# Fitting a nanobody to a Corallococcus YCII-related protein

The starting design was a nanobody that sat against a YCII-related domain-containing protein from Corallococcus, using all three CDR loops and part of its framework. Every complex here was modelled, and every binding outcome is a prediction drawn from those models, with nothing measured.

Target sequence: MSTDGTYLAVFLSNKMSPRWRAWYAMSDDERRAKDEEGFSALRAWDEKHRDVIVYEGGPLGKTKRTSPDGVADVVNELTVFVVVRAPSHEAAAKLFENHPHFTIFPCDAVDVMPLLSGLPKA

Starting nanobody: QVQLQESGGGLVQAGGSLRLSCAASGTISSNSPMGWYRQAPGKEREFVATIRNPDNTNYADSVKGRFTISRDNAKNTVYLQMNSLKPEDTAVYYCAVDNDDDIYKPYWGQGTQVTVSS

Computed backbone of the complex, before any changes:
């Protein structure tokens, strides 16, 4: 199955990085101001791209990892996700240029990947 | 819900040592980043040290070689061994844990005072 023009965007964060250490060091007043600026910018981004957002997504919480060894509590770098529609992979990736999650909030990057087709047809 | 309690602060002579502890209540992933920050009067809070595991630690340049961060996952506790203390190390030391309950907000302790006399 080919892609149907939908893409998963996952924001990534190394929470031990210099960006995150600077974020944690902010005063409460500075953080509050950044929160206000950031949430306003996120709302603006969402409104601008309303027509291409397939699933709003949002912040990701704690991780349980299931493997052949069972279920474990782990920490990964996956921070926020959204699903979008775009005419190409390049166009999908360009939607996230200058995104508030890394221009105001300290996320390091966003990975944009096509959603591949589901189960094979009988 | 995670609550953090620092201990081990106090008054110490320049050149001396202190060991700070931070005990966490609640469930913490064994690889959740934990760290120490400090704030002196009239100054901005600054990064001191952070740890995920023994092979993944970071230190501020001002404390490298003098401070050692470690953690004991069985006790949900992070430690800061502070050697060769200087008057400029005087500050309130805060423990922080990122447990992914809020993507931009870690848990903070109440702080413990470290005072280094000349």
């Amino acid at each position: 199955m080919s892609t149907d023009g939908t893409y998963l965007a996952v924001f990534l964060s190394n929470k031990m990085s210099p960006r995150w250490r600077a974020w944690y060091a902010m005063s409460d007043d500075e953080r509050r101001a950044k929160d206000e600026e950031g949430f306003s910018a996120l709302r603006a981004w969402d409104e601008k791209h309303r027509d291409v957002i397939v699933y709003e997504g949002g912040p990701l919480g704690k991780t349980k990892r299931t493997s052949p060894d069972g279920v474990a509590d782990v920490v990964n770098e996956l921070t926020v996700f959204v699903v979008v529609r775009a005419p190409s992979h390049e166009a999908a990736a360009k939607l996230f240029e200058n995104h508030p999650h890394f221009t105001i909030f300290p996320c390091d990057a966003v990975d944009v990947m096509p959603l591949l087709s589901g189960l094979p047809k009988a | 819900q995670v609550q953090l309690q620092e201990s081990g602060g106090g008054l110490v002579q320049a050149g001396g040592s202190l060991r700070l502890s931070c005990a966490a209540s609640g469930t913490i992933s064994s690889n959740s980043p934990m760290g120490w920050y400090r704030q002196a009067p009239g100054k901005e809070r600054e990064f001191v040290a952070t740890i995920r595991n023994p092979d993944n630690t970071n230190y501020a340049d001002s404390v490298k070689g003098r401070f050692t961060i470690s953690r004991d996952n069985a006790k949900n506790t992070v430690y800061l061994q502070m050697n060769s203390l200087k008057p400029e190390d005087t500050a309130v030391y805060y423990c922080a844990v990122d447990n992914d309950d809020d993507i931009y907000k870690p848990y903070w302790g109440q702080g413990t005072q470290v005072t280094v006399s000349s």

Numbering runs sequentially along each chain, without an antibody scheme. CDR3 placed Tyr104 among the target's Trp20, Trp23, His101, Phe105, Pro106 and Cys107, and Asp98 against its Lys15 and Tyr24. CDR2 gathered around the target's Met16, CDR1 reached its Val74 and Val75, and the framework leaned on the helix bearing Arg21, Tyr24 and Ala25.

Every swap below was in the nanobody. Each candidate was built on and compared with the reference, the best design up to that point.

## CDR3 beside the target's Tyr24 and Lys62

Pro106Leu weakened the modelled interaction. Leucine rested on the target's Tyr24 as proline had, but the binder's Asp98 lost that tyrosine and its Tyr37 lost the target's Ala25. The bulkier, less rigid residue may have shifted the loop, at a cost that new contacts from the binder's Asp100 did not repay.

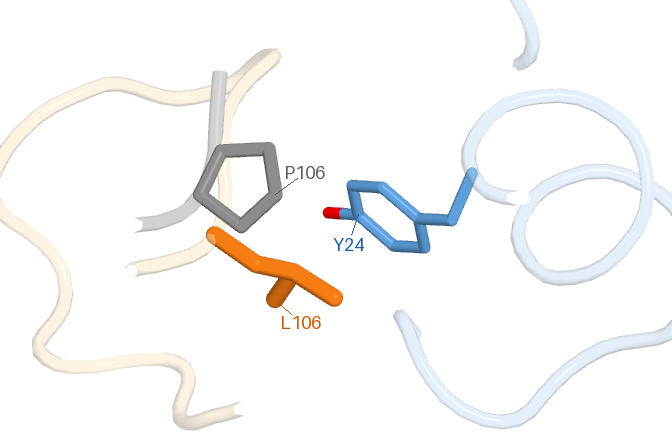
Pro106Leu beside the target's Tyr24, with the old side chain in gray, the new one in orange and the target in blue. In every panel, a dashed line is a polar contact in that particular model; some don't hold up in repeat predictions, and the text doesn't count them.

Asn99Trp also scored below the reference. Both side chains only grazed the target's Lys62, so the large ring found no new surface to cover. Meanwhile, the binder's Asn31 lost its contact with the target's Val74 and its hydrogen bond to the Val75 backbone.

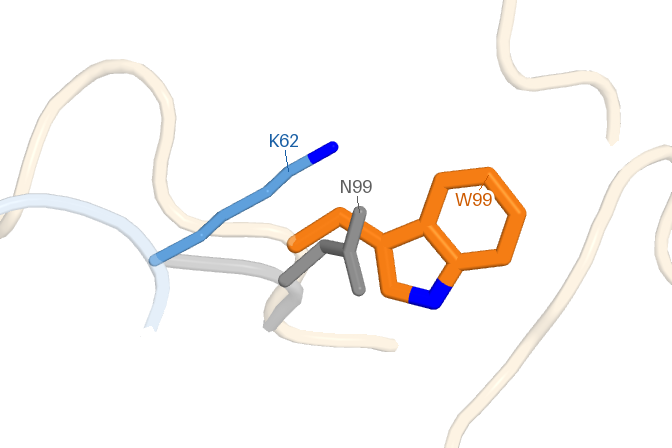
Asn99Trp with the target's Lys62.

With Asp98Thr, computed binding went down. Aspartate had lain against the target's Lys15 and Tyr24, forming a salt bridge with one and a hydrogen bond with the other. Threonine kept only the packing on Lys15, and the binder's Asp100 and Ile103 lost contacts too. The branched side chain may have seated the loop less well.

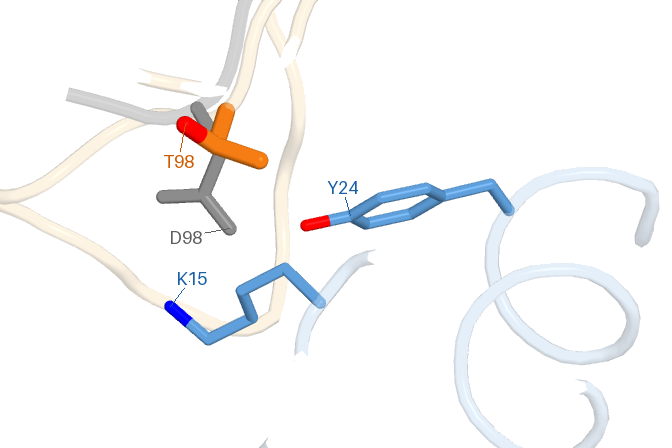
Asp98Thr with the target's Lys15 and Tyr24.

## The edge of CDR1

Thr27Gly left predicted binding about level, and the starting design remained the reference. Threonine had only brushed the target's Lys62 and glycine made no lasting contact, so there was apparently little to lose.

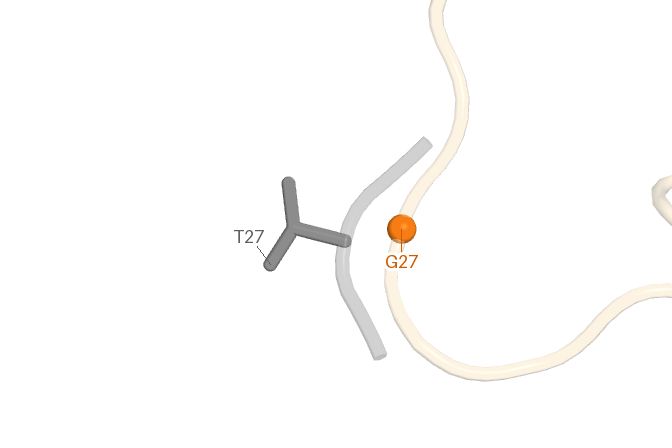
Thr27Gly, with no target residue near enough to draw.

Thr27Arg scored about even with the reference and was not kept. Arginine formed a salt bridge with the target's Asp73 but also approached its positively charged Lys64, so attraction and repulsion may have cancelled. The binder's Asp98 also lost its packing on the target's Tyr24.

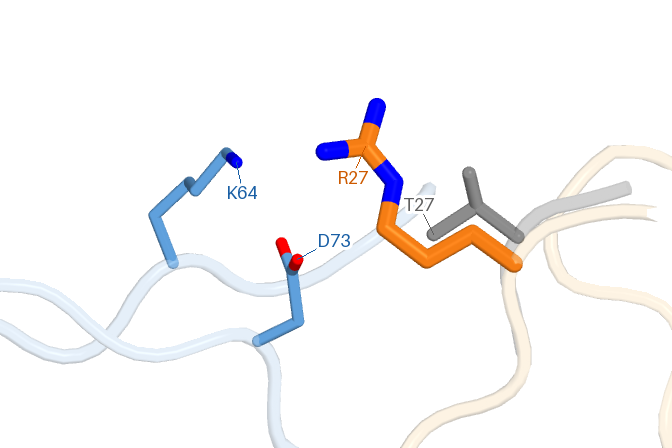
Thr27Arg with the target's Lys64 and Asp73.

## The aromatic pocket and the surrounding loops

Ser29Trp, Asn58Met and Tyr104Lys together scored far below the reference. The model could not place this candidate reliably, so its contacts were unknown. Ser29 had hydrogen-bonded to the target's Asp73 backbone and Asn58 had skimmed its Met16 and Arg21, while Tyr104 had filled the pocket and hydrogen-bonded to Trp23 and His101. Trading that ring for a charged chain was the likeliest cause, though it was not tested alone.

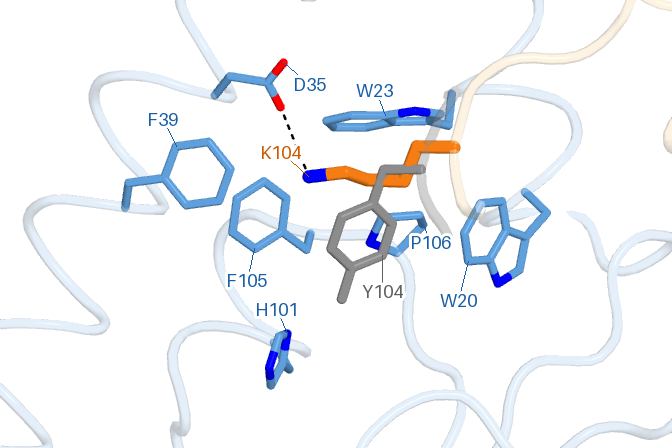
Tyr104Lys among the target's Trp20, Trp23, Asp35, Phe39, His101, Phe105 and Pro106.

Asn31Leu, Asn99Asp and Asp100Glu left computed binding essentially unchanged, and none was retained. Leucine lay across the target's Asp73, Val74 and Val75 but gave up asparagine's hydrogen bond. Glu100 formed a salt bridge with the target's Lys62 in place of Lys15, and Asp99 had no steady partner. These exchanges may have balanced out.

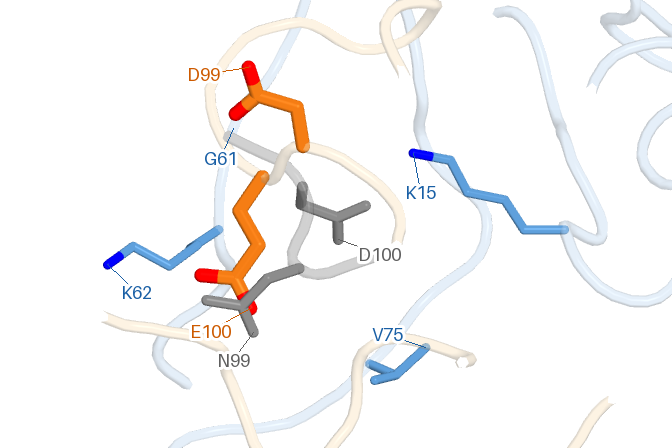
Asp100Glu and Asn99Asp with the target's Lys15, Gly61, Lys62 and Val75.

The modelled interaction got weaker with Pro33Phe, Arg52Lys and Tyr104Arg. Phe33 extended proline's contact with the target's Met16 to Lys15 and Tyr24, while Lys52 largely let go of Met16. Arg104 stayed in the pocket but lost the target's His101 and Cys107. A charged group probably suited those rings less than tyrosine did, although the other swaps may have contributed.

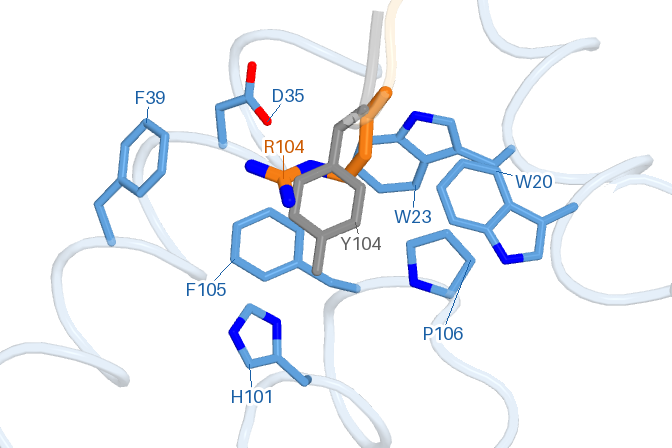
Tyr104Arg among the target's Trp20, Trp23, Asp35, Phe39, His101, Phe105 and Pro106.

## The target's Met16 and nonpolar patches

Asn58Ile raised computed binding, and this candidate became the reference. Where asparagine had only skimmed the target's Met16 and Arg21, isoleucine settled against Met16. A hydrocarbon side chain suits methionine's nonpolar surface, which plausibly explained the gain. The framework's Arg45 also picked up a hydrogen bond to the target's Tyr24 backbone.

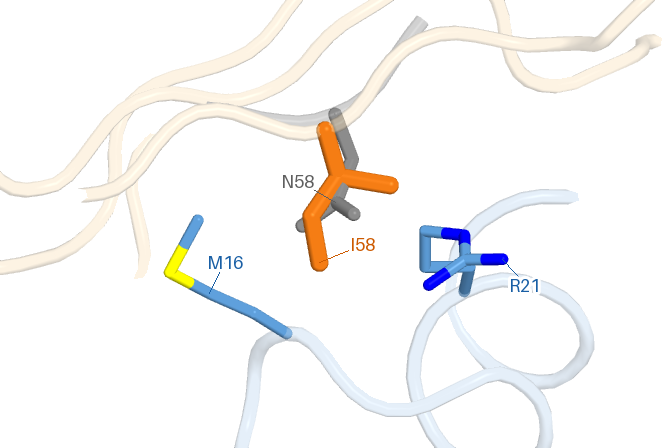
Asn58Ile with the target's Met16 and Arg21.

Asn31Leu and Ile103Leu scored above that reference, and both were carried forward. In this background Asn31 had rested only on the target's Val75, whereas leucine covered Asp73, Val74 and Val75. Leu103 kept the target's Pro59 but lost Thr79. Better cover for the valines was an appealing explanation, but Leu31 had already appeared in a level-scoring candidate, and neither swap was isolated.

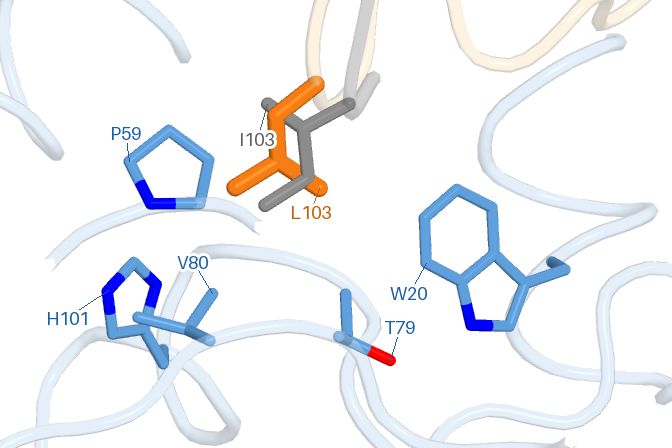
Ile103Leu with the target's Trp20, Pro59, Thr79, Val80 and His101.

## Around the target's Lys15 and Tyr24

Pro54Glu, Asp98Pro and Pro106Ala strengthened the modelled interaction, and all three entered the reference. Position 54 stayed clear of the target, and Ala106 kept the contact with its Tyr24. Pro98 gave up aspartate's salt bridge and hydrogen bond yet still fitted against the target's Lys15 and Tyr24, while the binder's Leu103 gained the target's Trp20. Proline may have held CDR3 in a helpful shape, but the credit belonged to the set.

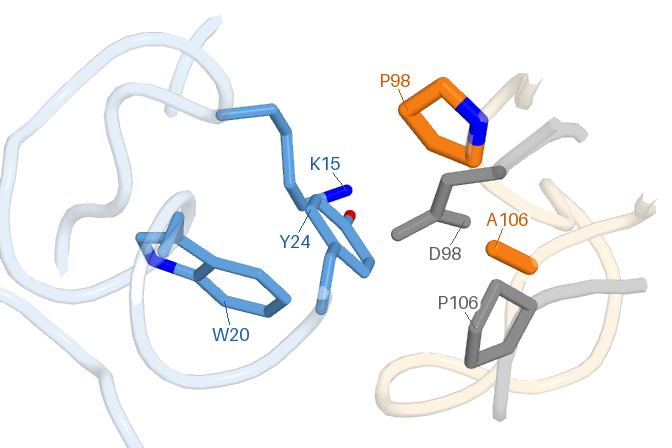
Asp98Pro and Pro106Ala with the target's Lys15, Trp20 and Tyr24.

Pro98Trp sent computed binding sharply down. Tryptophan still touched the target's Lys15 and Tyr24 and even added a hydrogen bond to the Lys15 backbone, so the contacts did not explain the drop. Excess bulk or the loss of proline's backbone restraint could have been responsible.

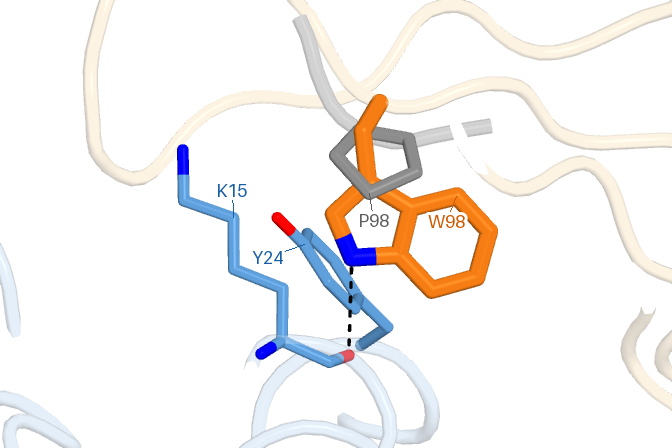
Pro98Trp with the target's Lys15 and Tyr24.

Arg52Asp with Lys105Ser made little difference to predicted binding, so the reference stood. Asp52 touched the target's Met16 as arginine had. Ser105 lost lysine's salt bridge to the target's Asp35 and merely grazed its Tyr24 and Arg31. Neither positive charge appeared essential, though opposing effects could have been hidden.

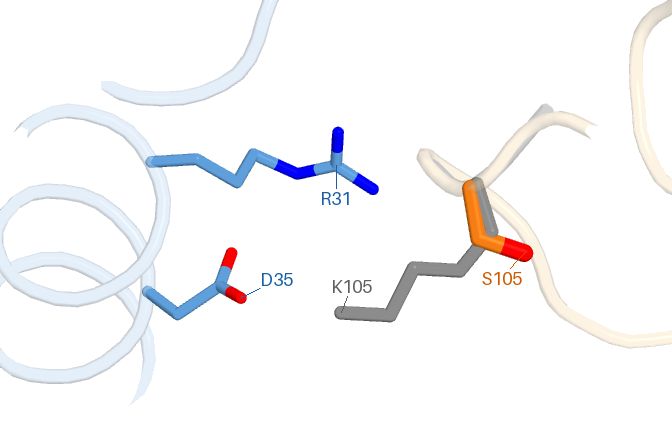
Lys105Ser with the target's Arg31 and Asp35.

Thr50Phe, Arg52Phe and Pro98Gln made the modelled interaction much weaker. Phe52 lay on the target's Met16 and Val75, but Phe50 scarcely reached Met16, and the binder's Pro33 and Asn56 lost it. Gln98 hydrogen-bonded to the target's Lys15 while leaving Tyr24. The rings may have crowded the methionine, or losing proline may have been enough.

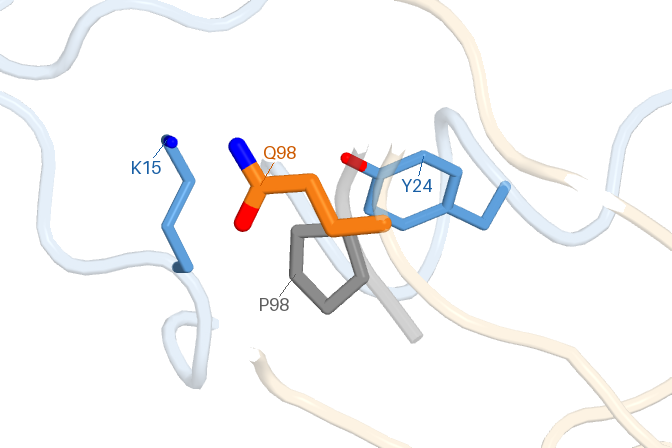
Pro98Gln with the target's Lys15 and Tyr24.

## The valine pair and the tip of CDR3

Leu31Ile and Leu103Gly scored below the reference. Isoleucine kept the target's Val75 but lost Val74, and glycine gave up leucine's packing on its Trp20, Pro59 and Thr79. A new salt bridge from the binder's Asp101 to the target's Lys62 apparently could not offset the lost nonpolar contact.

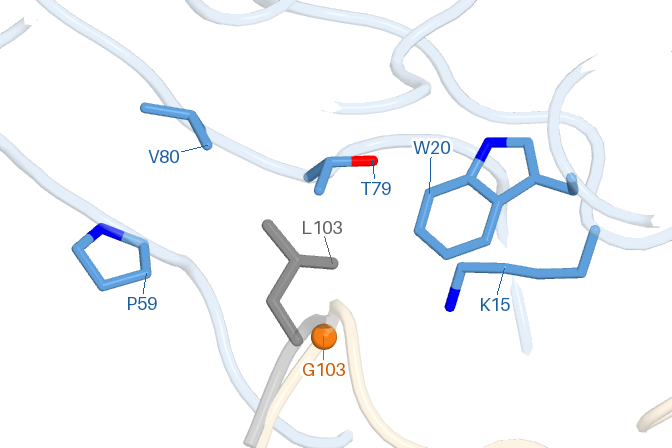
Leu103Gly with the target's Lys15, Trp20, Pro59, Thr79 and Val80.

Computed binding fell steeply with Leu31Phe, Asp100Phe and Tyr104Ser, and no dependable pose emerged. The old residues had met the target's valine pair, Lys62 and aromatic pocket, respectively. Serine is far too small to fill tyrosine's place, which made it the leading suspect, though either phenylalanine could have added to the loss.

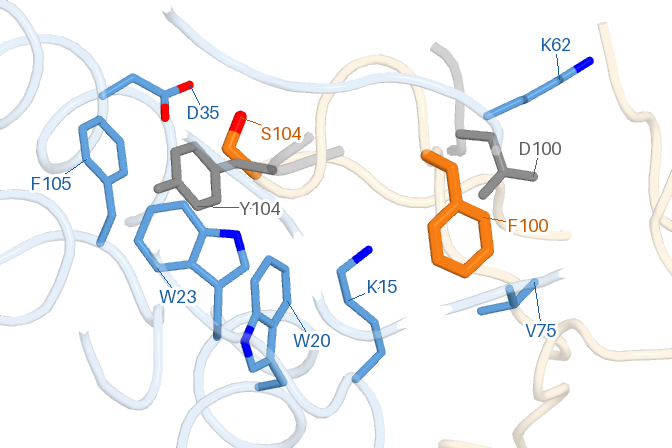
Tyr104Ser and Asp100Phe, laid onto the reference's pose, with the target's Lys15, Trp20, Trp23, Asp35, Lys62, Val75 and Phe105.

## What this target wants from a binder

The best design overall carried Asn31Leu, Pro54Glu, Asn58Ile, Asp98Pro, Ile103Leu and Pro106Ala. Its predicted binding was far above the start's, and its interface was modelled with confidence.

Final nanobody: QVQLQESGGGLVQAGGSLRLSCAASGTISSLSPMGWYRQAPGKEREFVATIRNEDNTIYADSVKGRFTISRDNAKNTVYLQMNSLKPEDTAVYYCAVPNDDDLYKAYWGQGTQVTVSS

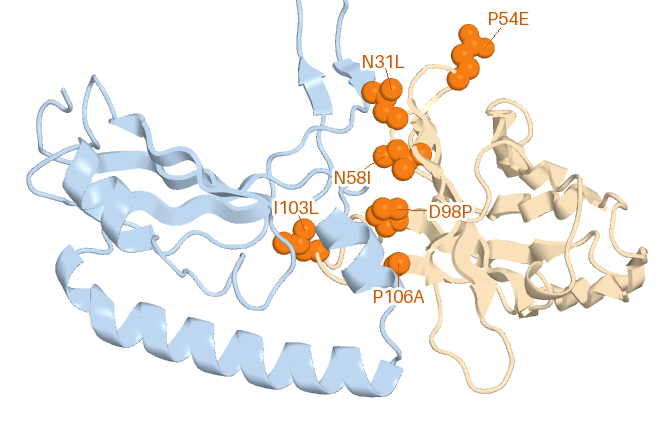
The final complex, with the target in pale blue, the nanobody in pale orange and the side chains that differ from the start as orange spheres.

The predictions favored keeping the binder's Tyr104 in the pocket lined by the target's Trp20, Trp23, His101 and Phe105. Every candidate with a charged or small residue there scored lower, although each carried other swaps.

Around that pocket, they favored nonpolar side chains of moderate size. Ile58 against the target's Met16 was the one gain traced to a single swap. Leu31 on the valine pair and Leu103 on the target's Trp20, Pro59 and Thr79 arrived together. Beside the target's Lys15 and Tyr24, the best combination had compact residues, Pro98 and Ala106, with the framework's Tyr37 and Trp108 also resting on that tyrosine.

The models argued against tryptophan at binder positions 98 and 99, threonine at 98 and leucine at 106, and less directly against glycine at 103 or paired rings at 50 and 52. Position 27 tolerated both glycine and arginine. New salt bridges did not reliably raise predicted binding, and a close nonpolar fit was the better guide.